User: What surface of the target does this minibinder cover? The target is a polymerase nucleotidyl transferase domain-containing protein, possibly just one domain of it.

Target sequence: MAAADEILSSIKSQVLAVVPGAKVLLFGSRAYGVPTSESDWDILILTEQPVDSAIKKNIHTNLFPLSVKIGAFINTLTVQKDDWENNPSYYSLHQTVKSRMVQA

Starting binder: MELEELEKEIEKIESKKNLNPEDKRKLDFFKKFVKRLERKLKSIKKSDSPDAPYKLKRLKEQKDWLKFRVRLLAERVSQ

A model of the two together, with the target as the first chain:
């Protein structure tokens, strides 16, 4: 039984192993669309700590086996909470996802 | 951008005779992922959206991670 909730829980576990305390949110078709079994998993990761390339690499490394196992792409966006809230670069994405994200 | 070169690297690995079942699953995933990235790149290039530069940066990161994984598999099967 690889229900969507179980897959999302696995994603959360792998992300939290790299960035404890992060908020993990699902957006895109699996949150508020009509997904297929091959639809991407679009994941927003809001961290307390600054985000660098090492954190991004480690998250990708932890999620890669799961991506292969489920046969679907897990697309992560990792952003520090303050940056997400205050950086104008994320304004368009903010409007797209608004209150439709699902907390993992 | 090197998606065409990445496709050729994947084909080269696929031609090797020492592939185990896990290797084959990874190759199948890599082929799907490359096609997905190609479609996304074409879509972004035709977009006038204000977030297109951000989406392009994200796509380049995904491509770089795929290249890294393809090279790791290539090294393993070349031993």
């Amino acid at each position: 039984m690889a229900a969507a909730d179980e897959i999302l829980s696995s994603i959360k576990s792998q992300v939290l192993a790299v960035v404890p305390g992060a908020k993990v949110l699902l957006f895109g078709s699996r949150a508020y669309g009509v997904p297929t079994s091959e639809s991407d998993w679009d994941i927003l990761i809001l961290t307390e700590q600054p985000v660098d390339s090492a954190i991004k690499k480690n998250i990708h490394t932890n999620l890669f086996p799961l991506s292969v196992k489920i046969g679907a792409f897990i697309n992560t966006l990792t952003v520090q909470k303050d940056d997400w809230e205050n950086n104008p670069s994320y304004y368009s994405l903010h409007q797209t996802v608004k209150s439709r994200m699902v907390q993992a | 951008m090197e998606l065409e070169e990445l496709e050729k690297e994947i084909e080269k690995i696929e031609s090797k005779k020492n592939l185990n079942p896990e290797d084959k699953r990874k190759l199948d995933f890599f082929k799907k992922f490359v096609k997905r990235l190609e479609r996304k790149l074409k879509s972004i290039k035709k977009s006038d959206s204000p977030d297109a530069p951000y989406k392009l940066k994200r796509l380049k990161e995904q491509k770089d991670w795929l290249k890294f994984r393809v090279r790791l598999l290539a090294e393993r099967v070349s031993q």

Model: The binder's second and third helices cover a target helix running through Lys56, His60, Phe64 and Val68, along with nearby Phe73, Asn75, Asp40 and Asp42. Every structure and binding effect here is a computational prediction, with nothing measured. Each mutant is compared with the parent sequence, the best design so far, which only an improvement replaces.

User: Is the binder improved by Arg36Phe with Asp51His?

Model: It appears not; predicted binding worsens sharply. Binder Arg36 originally forms a salt bridge with target Asp40, which phenylalanine cannot do, while loop residue Asp51 only grazes target Ser92. The mutant has no reliable pose, so neither swap can be singled out.

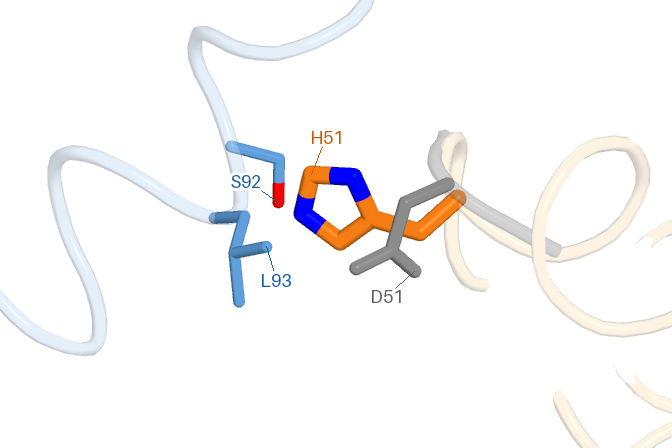
Asp51His near target Ser92 and Leu93, overlaid on the earlier pose, with the old side chain gray, the new one orange and target residues blue. Only one of the repeated predictions is pictured each time, with dashes for its possible hydrogen bonds; a bond that most other predictions lack is treated as absent in the text.

User: Is Arg69Ile predicted to strengthen or weaken binding?

Model: To weaken it. Arg69, on the binder's third helix, hydrogen-bonds to target Thr61 and rests against Phe64. Isoleucine only brushes Thr61, probably because it is too short to fill the site.

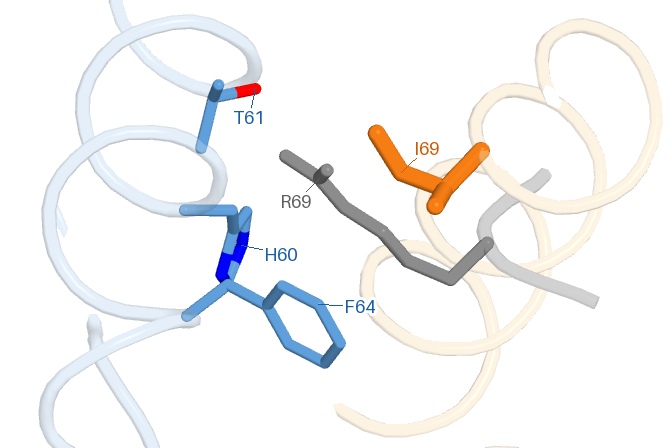
Arg69Ile beside target His60, Thr61 and Phe64.

User: Where does Tyr54Leu with Arg69Phe stand relative to the parent sequence?

Model: Far ahead in predicted binding, and both swaps carry forward. Binder Phe69 gives up the hydrogen bond but lies against target His60, Thr61 and Phe64, while binder Trp65 gains a hydrogen bond to His60. Binder position 54 trades packing against target Leu77 for a faint touch on Leu93. The new ring is a plausible source of the gain, though the swaps are not separated.

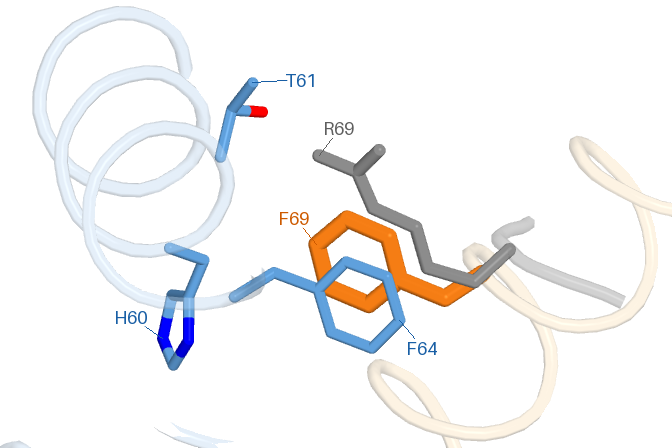
Arg69Phe with target His60, Thr61 and Phe64.

User: I'm thinking about Trp65Ala with Phe68Trp. Worth it?

Model: Probably not; binding is predicted to fall steeply. Binder Trp65 spans target Lys56, Lys57 and His60, whereas alanine reaches only His60 and loses the hydrogen bond. Binder position 68 meets target Lys57 with either ring, so the enlargement seemingly cannot make up for the missing surface.

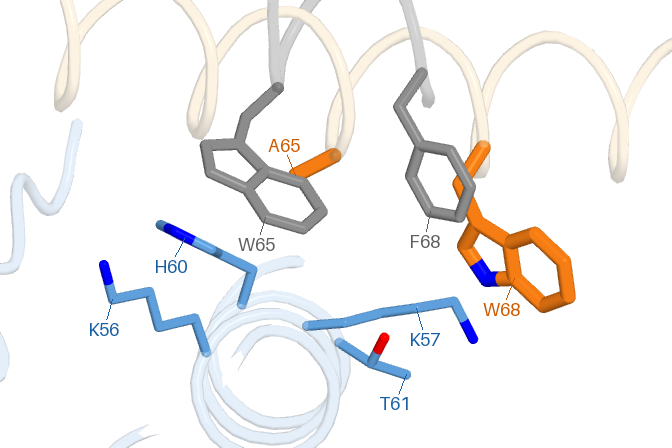
Trp65Ala and Phe68Trp near target Lys56, Lys57, His60 and Thr61.

User: Does Arg36Leu improve the binder?

Model: Apparently not; predicted binding is much worse. From the second helix, binder Arg36 pairs with target Asp40 and hydrogen-bonds to the backbone of Glu38. Leucine hardly reaches Glu38, and this acidic loop presumably needs a long, positive partner.

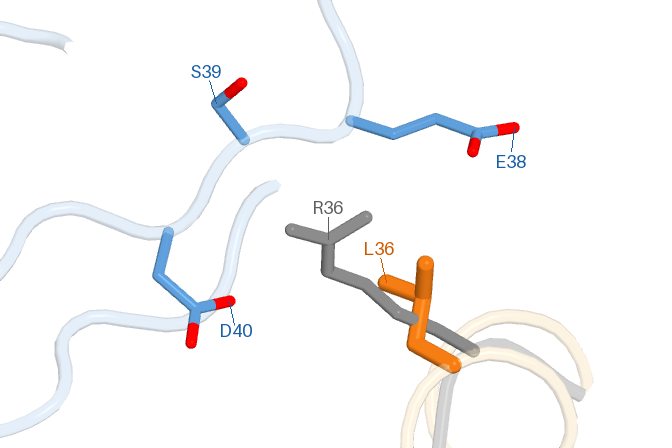
Arg36Leu beside target Glu38, Ser39 and Asp40.

User: Would Trp65Leu strengthen or weaken binding?

Model: It is predicted to weaken it greatly. The binder shifts, and Leu65 meets target His60, Thr61 and Phe64, abandoning Lys56, Lys57 and the hydrogen bond to His60. Hydrophobicity alone seems insufficient here: tryptophan also supplies a broad face and a ring NH.

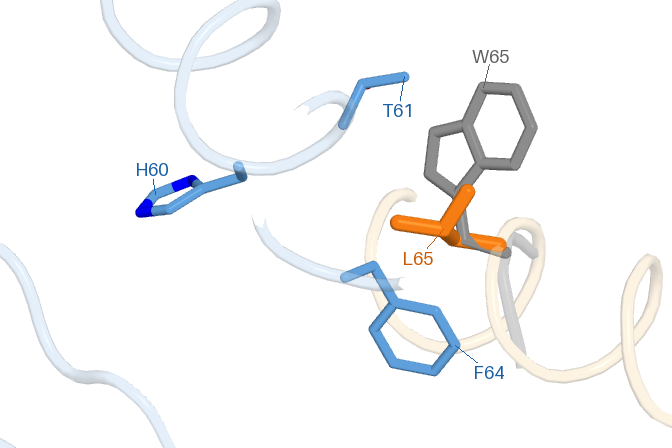
Trp65Leu near target His60, Thr61 and Phe64, with the old binder overlaid on the new pose.

User: How does Phe29Tyr compare with the parent sequence?

Model: It comes out ahead in predicted binding and is kept. The ring, on the binder's second helix, still contacts target Phe64, Ser67, Val68 and Phe73, though no longer Gly71 or Ala72. Tyrosine adds a hydrogen bond to Ser67, suggesting that a hydroxyl suits the polar rim of this hydrophobic patch.

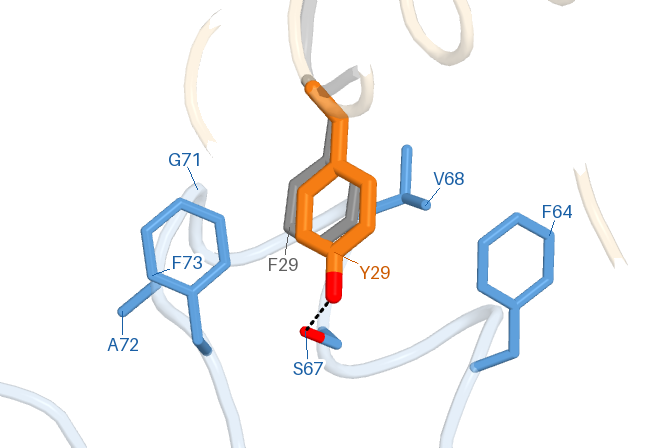
Phe29Tyr among target Phe64, Ser67, Val68, Gly71, Ala72 and Phe73.

User: Is Arg36Phe with Asp51Gln worth making?

Model: Probably not; a large drop in binding is predicted. Binder Phe36 retains contact with target Phe73 but loses the Asp40 salt bridge, and binder Gln51 has no stable partner. The pose moves, breaking binder Tyr29's bond to target Ser67. This resembles the Arg36Leu loss, although the second swap may contribute.

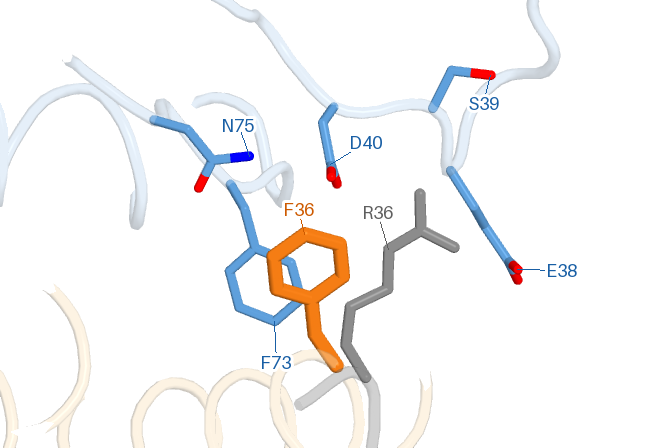
Arg36Phe near target Glu38, Asp40, Phe73 and Asn75.

User: Is the binder improved by Tyr29Phe with Phe69Gln?

Model: It appears not; predicted binding is far worse, with no dependable pose. The swaps remove the hydroxyl that bonds to target Ser67 and the ring that covers target His60, Thr61 and Phe64. Earlier parent sequences dock with Phe29, which casts suspicion on Gln69 without isolating it.

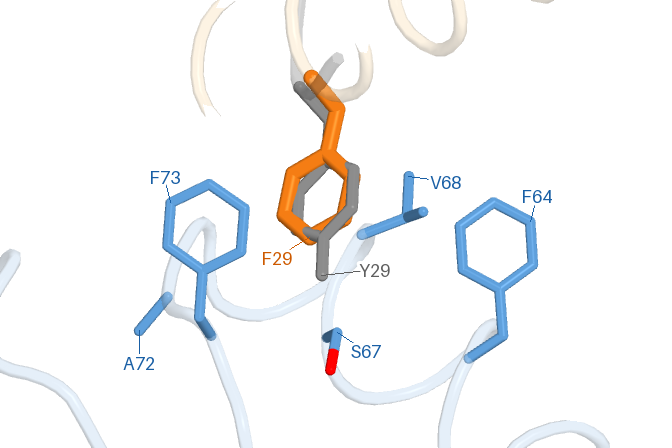
Tyr29Phe near target Phe64, Ser67, Val68 and Phe73.

User: Does Phe33Leu strengthen or weaken binding?

Model: Neither; predicted binding stays about the same. Both side chains reach from the binder's second helix to target Phe73, so that contact apparently needs no aromatic ring.

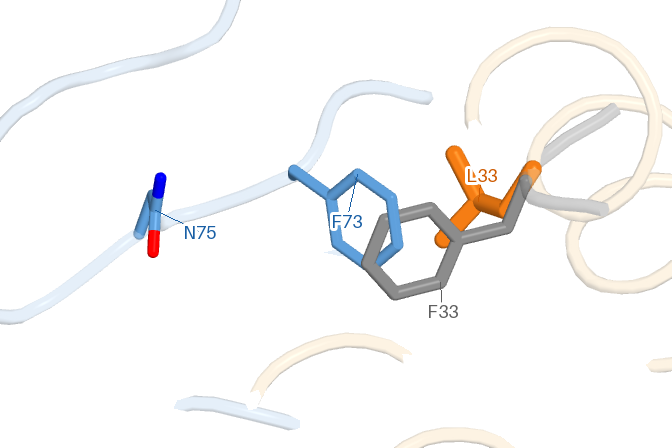
Phe33Leu beside target Phe73 and Asn75.

User: Where does Phe69Leu stand against the parent sequence?

Model: Far behind in predicted binding. Leucine keeps target Phe64 but loses His60 and Thr61, and binder Trp65 slips off target Lys56 and Lys57. This lone swap supports the value of Phe69, whose flat ring probably both fills the site and steadies the neighboring tryptophan.

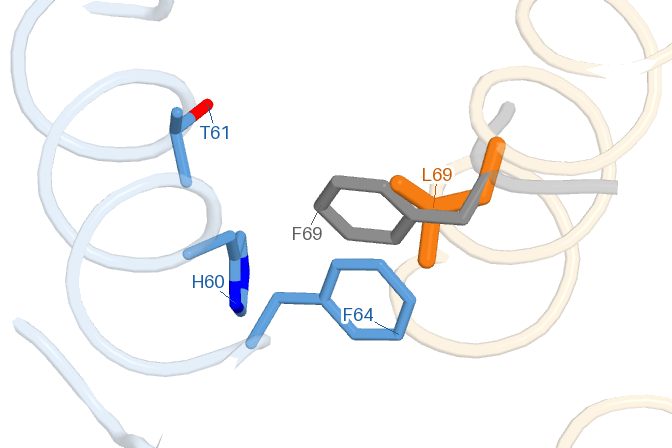
Phe69Leu with target His60, Thr61 and Phe64.

User: I'm considering Lys32Tyr. Is it worthwhile?

Model: Probably not; binding is expected to fall sharply. Lys32, on the binder's second helix, hydrogen-bonds to the backbone of target Gly71. Tyrosine bonds to target Glu38 instead, and the pose shifts, costing binder Lys26 its contacts with target Phe64 and Val68, and binder Tyr29 its bond to Ser67. The new bond seemingly cannot repay that disruption.

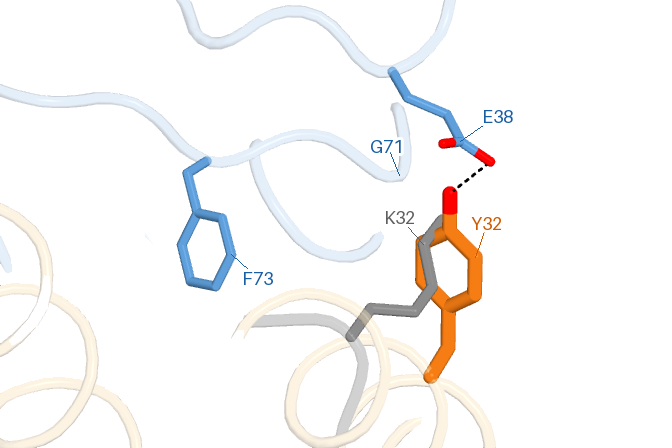
Lys32Tyr near target Glu38, Gly71 and Phe73.

User: Do Asp51Glu and Phe69Tyr together improve the binder?

Model: It appears not; predicted binding drops greatly. Binder Glu51 gains a hydrogen bond to target Thr96. Binder Tyr69 still touches target Phe64, but replaces packing against His60 and Thr61 with hydrogen bonds to their backbone, while binder Trp65 loses target Lys56. The hydroxyl may displace the ring, though either swap could be responsible.

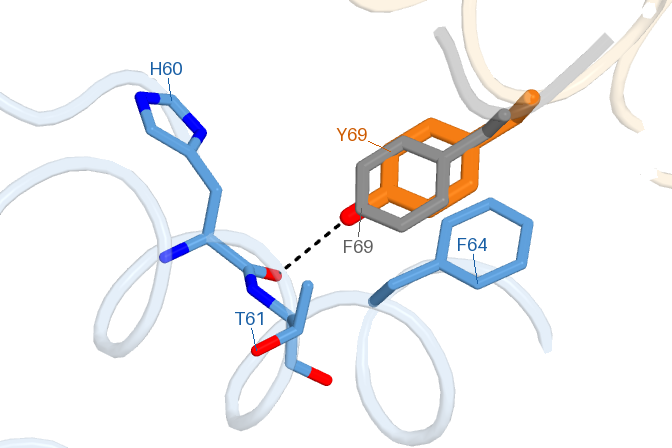
Phe69Tyr beside target His60, Thr61 and Phe64.

User: Should Asp51Ala strengthen or weaken binding?

Model: Neither; little change is predicted. Binder Asp51 only skims target Ser92 and Thr96, and alanine still skims Ser92. The aspartate seems dispensable, hinting that the earlier paired losses owe more to the accompanying swaps.

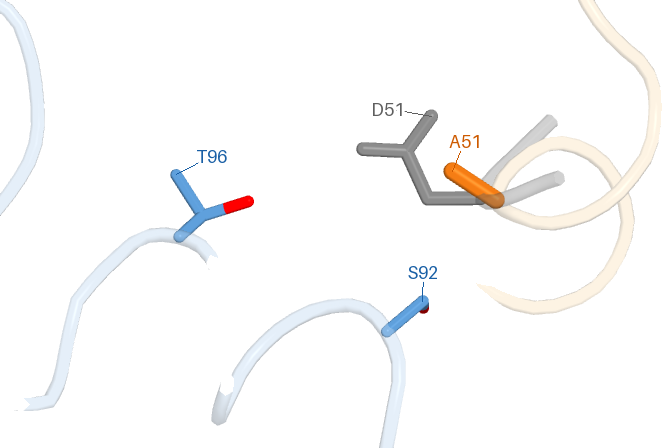
Asp51Ala near target Ser92 and Thr96.

User: Where does Arg58His fall relative to the parent sequence?

Model: Behind it in predicted binding. Arg58, on the binder's third helix, forms a salt bridge with target Asp42 and leans on target Phe27. Histidine contacts target Leu77 instead. Being shorter and mostly uncharged, it is probably a poor partner for the aspartate.

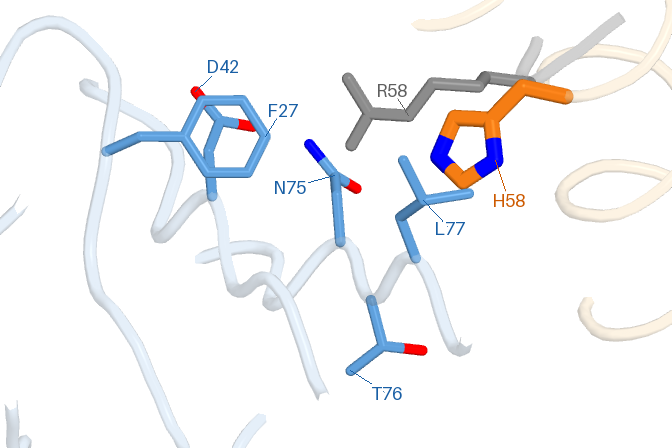
Arg58His among target Phe27, Asp42, Asn75 and Leu77.

User: What about Arg36Leu now that the parent sequence has Tyr29? Worth it?

Model: Probably not; a large loss of binding is again predicted. Leucine preserves the contact with target Phe73 but not the salt bridge to Asp40. Hydrophobic contact alone appears inadequate at this position in either background.

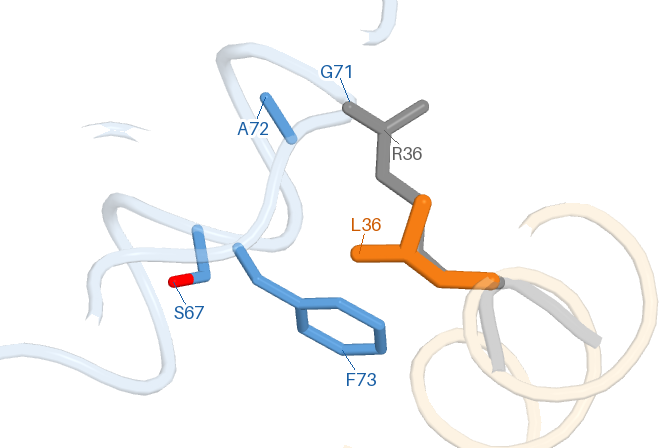
Arg36Leu near target Gly71, Ala72 and Phe73, with the old binder overlaid on the new pose.

User: Is the binder improved by Phe33Met?

Model: It appears so; predicted binding rises, and the swap carries forward. Methionine keeps target Phe73 and adds Ala72, while binder Tyr29 leaves Phe73 and gains a hydrogen bond to Ala72's backbone. Binder Arg36 moves from target Asp40 to Glu38, staying with an acidic partner. Methionine's flexibility may let it fit this loop more closely than phenylalanine or leucine.

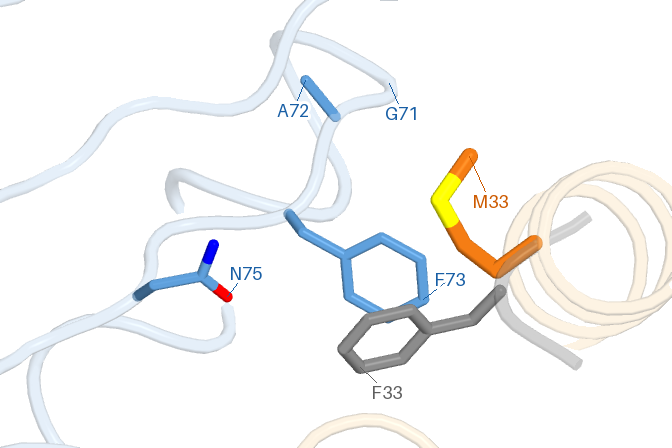
Phe33Met with target Gly71, Ala72, Phe73 and Asn75.

User: Is Phe68Tyr expected to strengthen or weaken binding?

Model: Neither; predicted binding is essentially level. Either ring on the binder's third helix rests against target Lys57, and the hydroxyl finds no new partner.

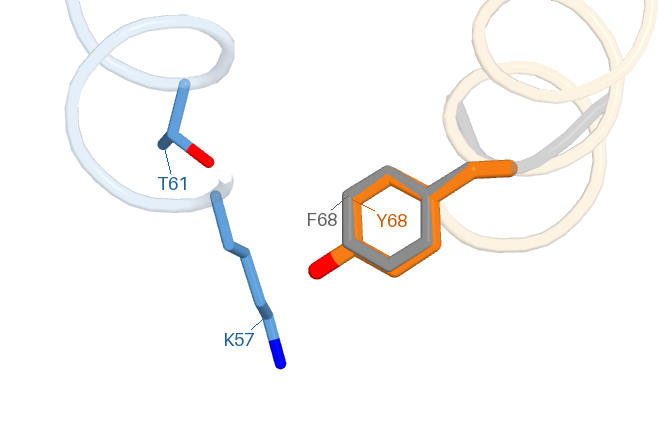
Phe68Tyr beside target Lys57 and Thr61.

User: How does Lys26Met rank against the parent sequence?

Model: About level in predicted binding. Both residues touch target Phe64 from the binder's second helix, suggesting that the contact uses the hydrocarbon stretch of the side chain rather than its charge. Binder Arg58 loses a salt bridge to target Asp40 without evident cost.

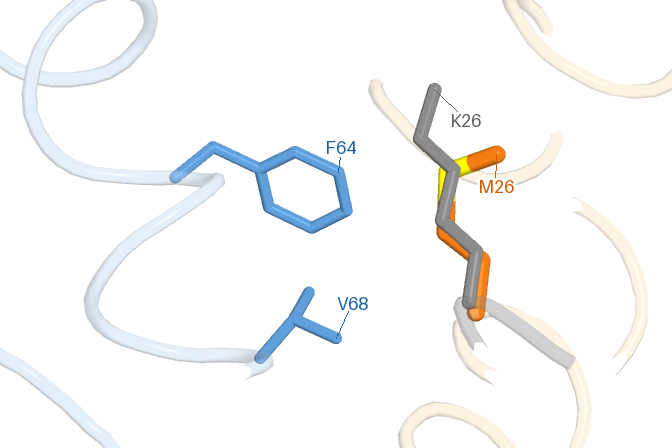
Lys26Met near target Phe64 and Val68.

User: Which design is best overall, and what does this target want?

Model: The best carries Phe29Tyr, Phe33Met, Tyr54Leu and Arg69Phe. It is predicted to bind far better than the starting design, with a confidently modelled interface.

Final binder: MELEELEKEIEKIESKKNLNPEDKRKLDYFKKMVKRLERKLKSIKKSDSPDAPLKLKRLKEQKDWLKFFVRLLAERVSQ

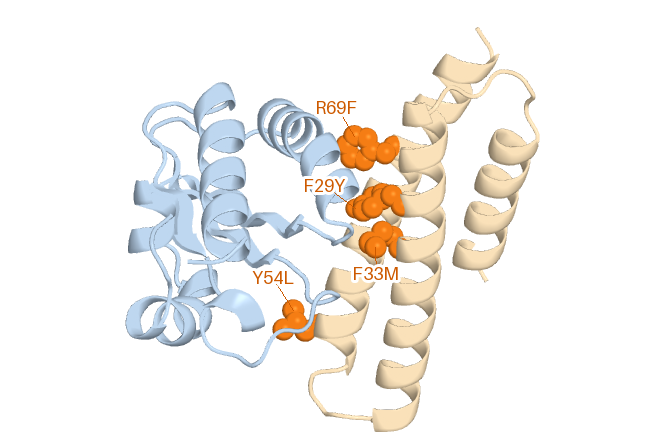
The final complex, with the target pale blue, the binder pale orange and side chains that differ from the start shown as orange spheres.

The predictions favor broad aromatic side chains along the target helix: binder Trp65 against target Lys57 and His60, and binder Phe69 across target His60, Thr61 and Phe64. Near the following loop, they favor tyrosine at binder position 29, bonding to target Ser67, and flexible methionine at 33, against target Ala72 and Phe73.

The target's acidic Glu38, Asp40 and Asp42 are best met by long, positive side chains, especially binder Arg36 and Arg58, while binder Lys32 is worth retaining near target Gly71. Binder positions 26, 51 and 68 tolerate methionine, alanine and tyrosine, respectively, without gain.

The predictions argue against smaller aliphatic residues at binder positions 65 and 69, hydrophobic ones at 36, histidine at 58 and tyrosine at 32. Polar replacements for Phe69 also look unfavorable, though they appear only in paired swaps. Above all, a new hydrogen bond looks useful only when the surrounding packing survives.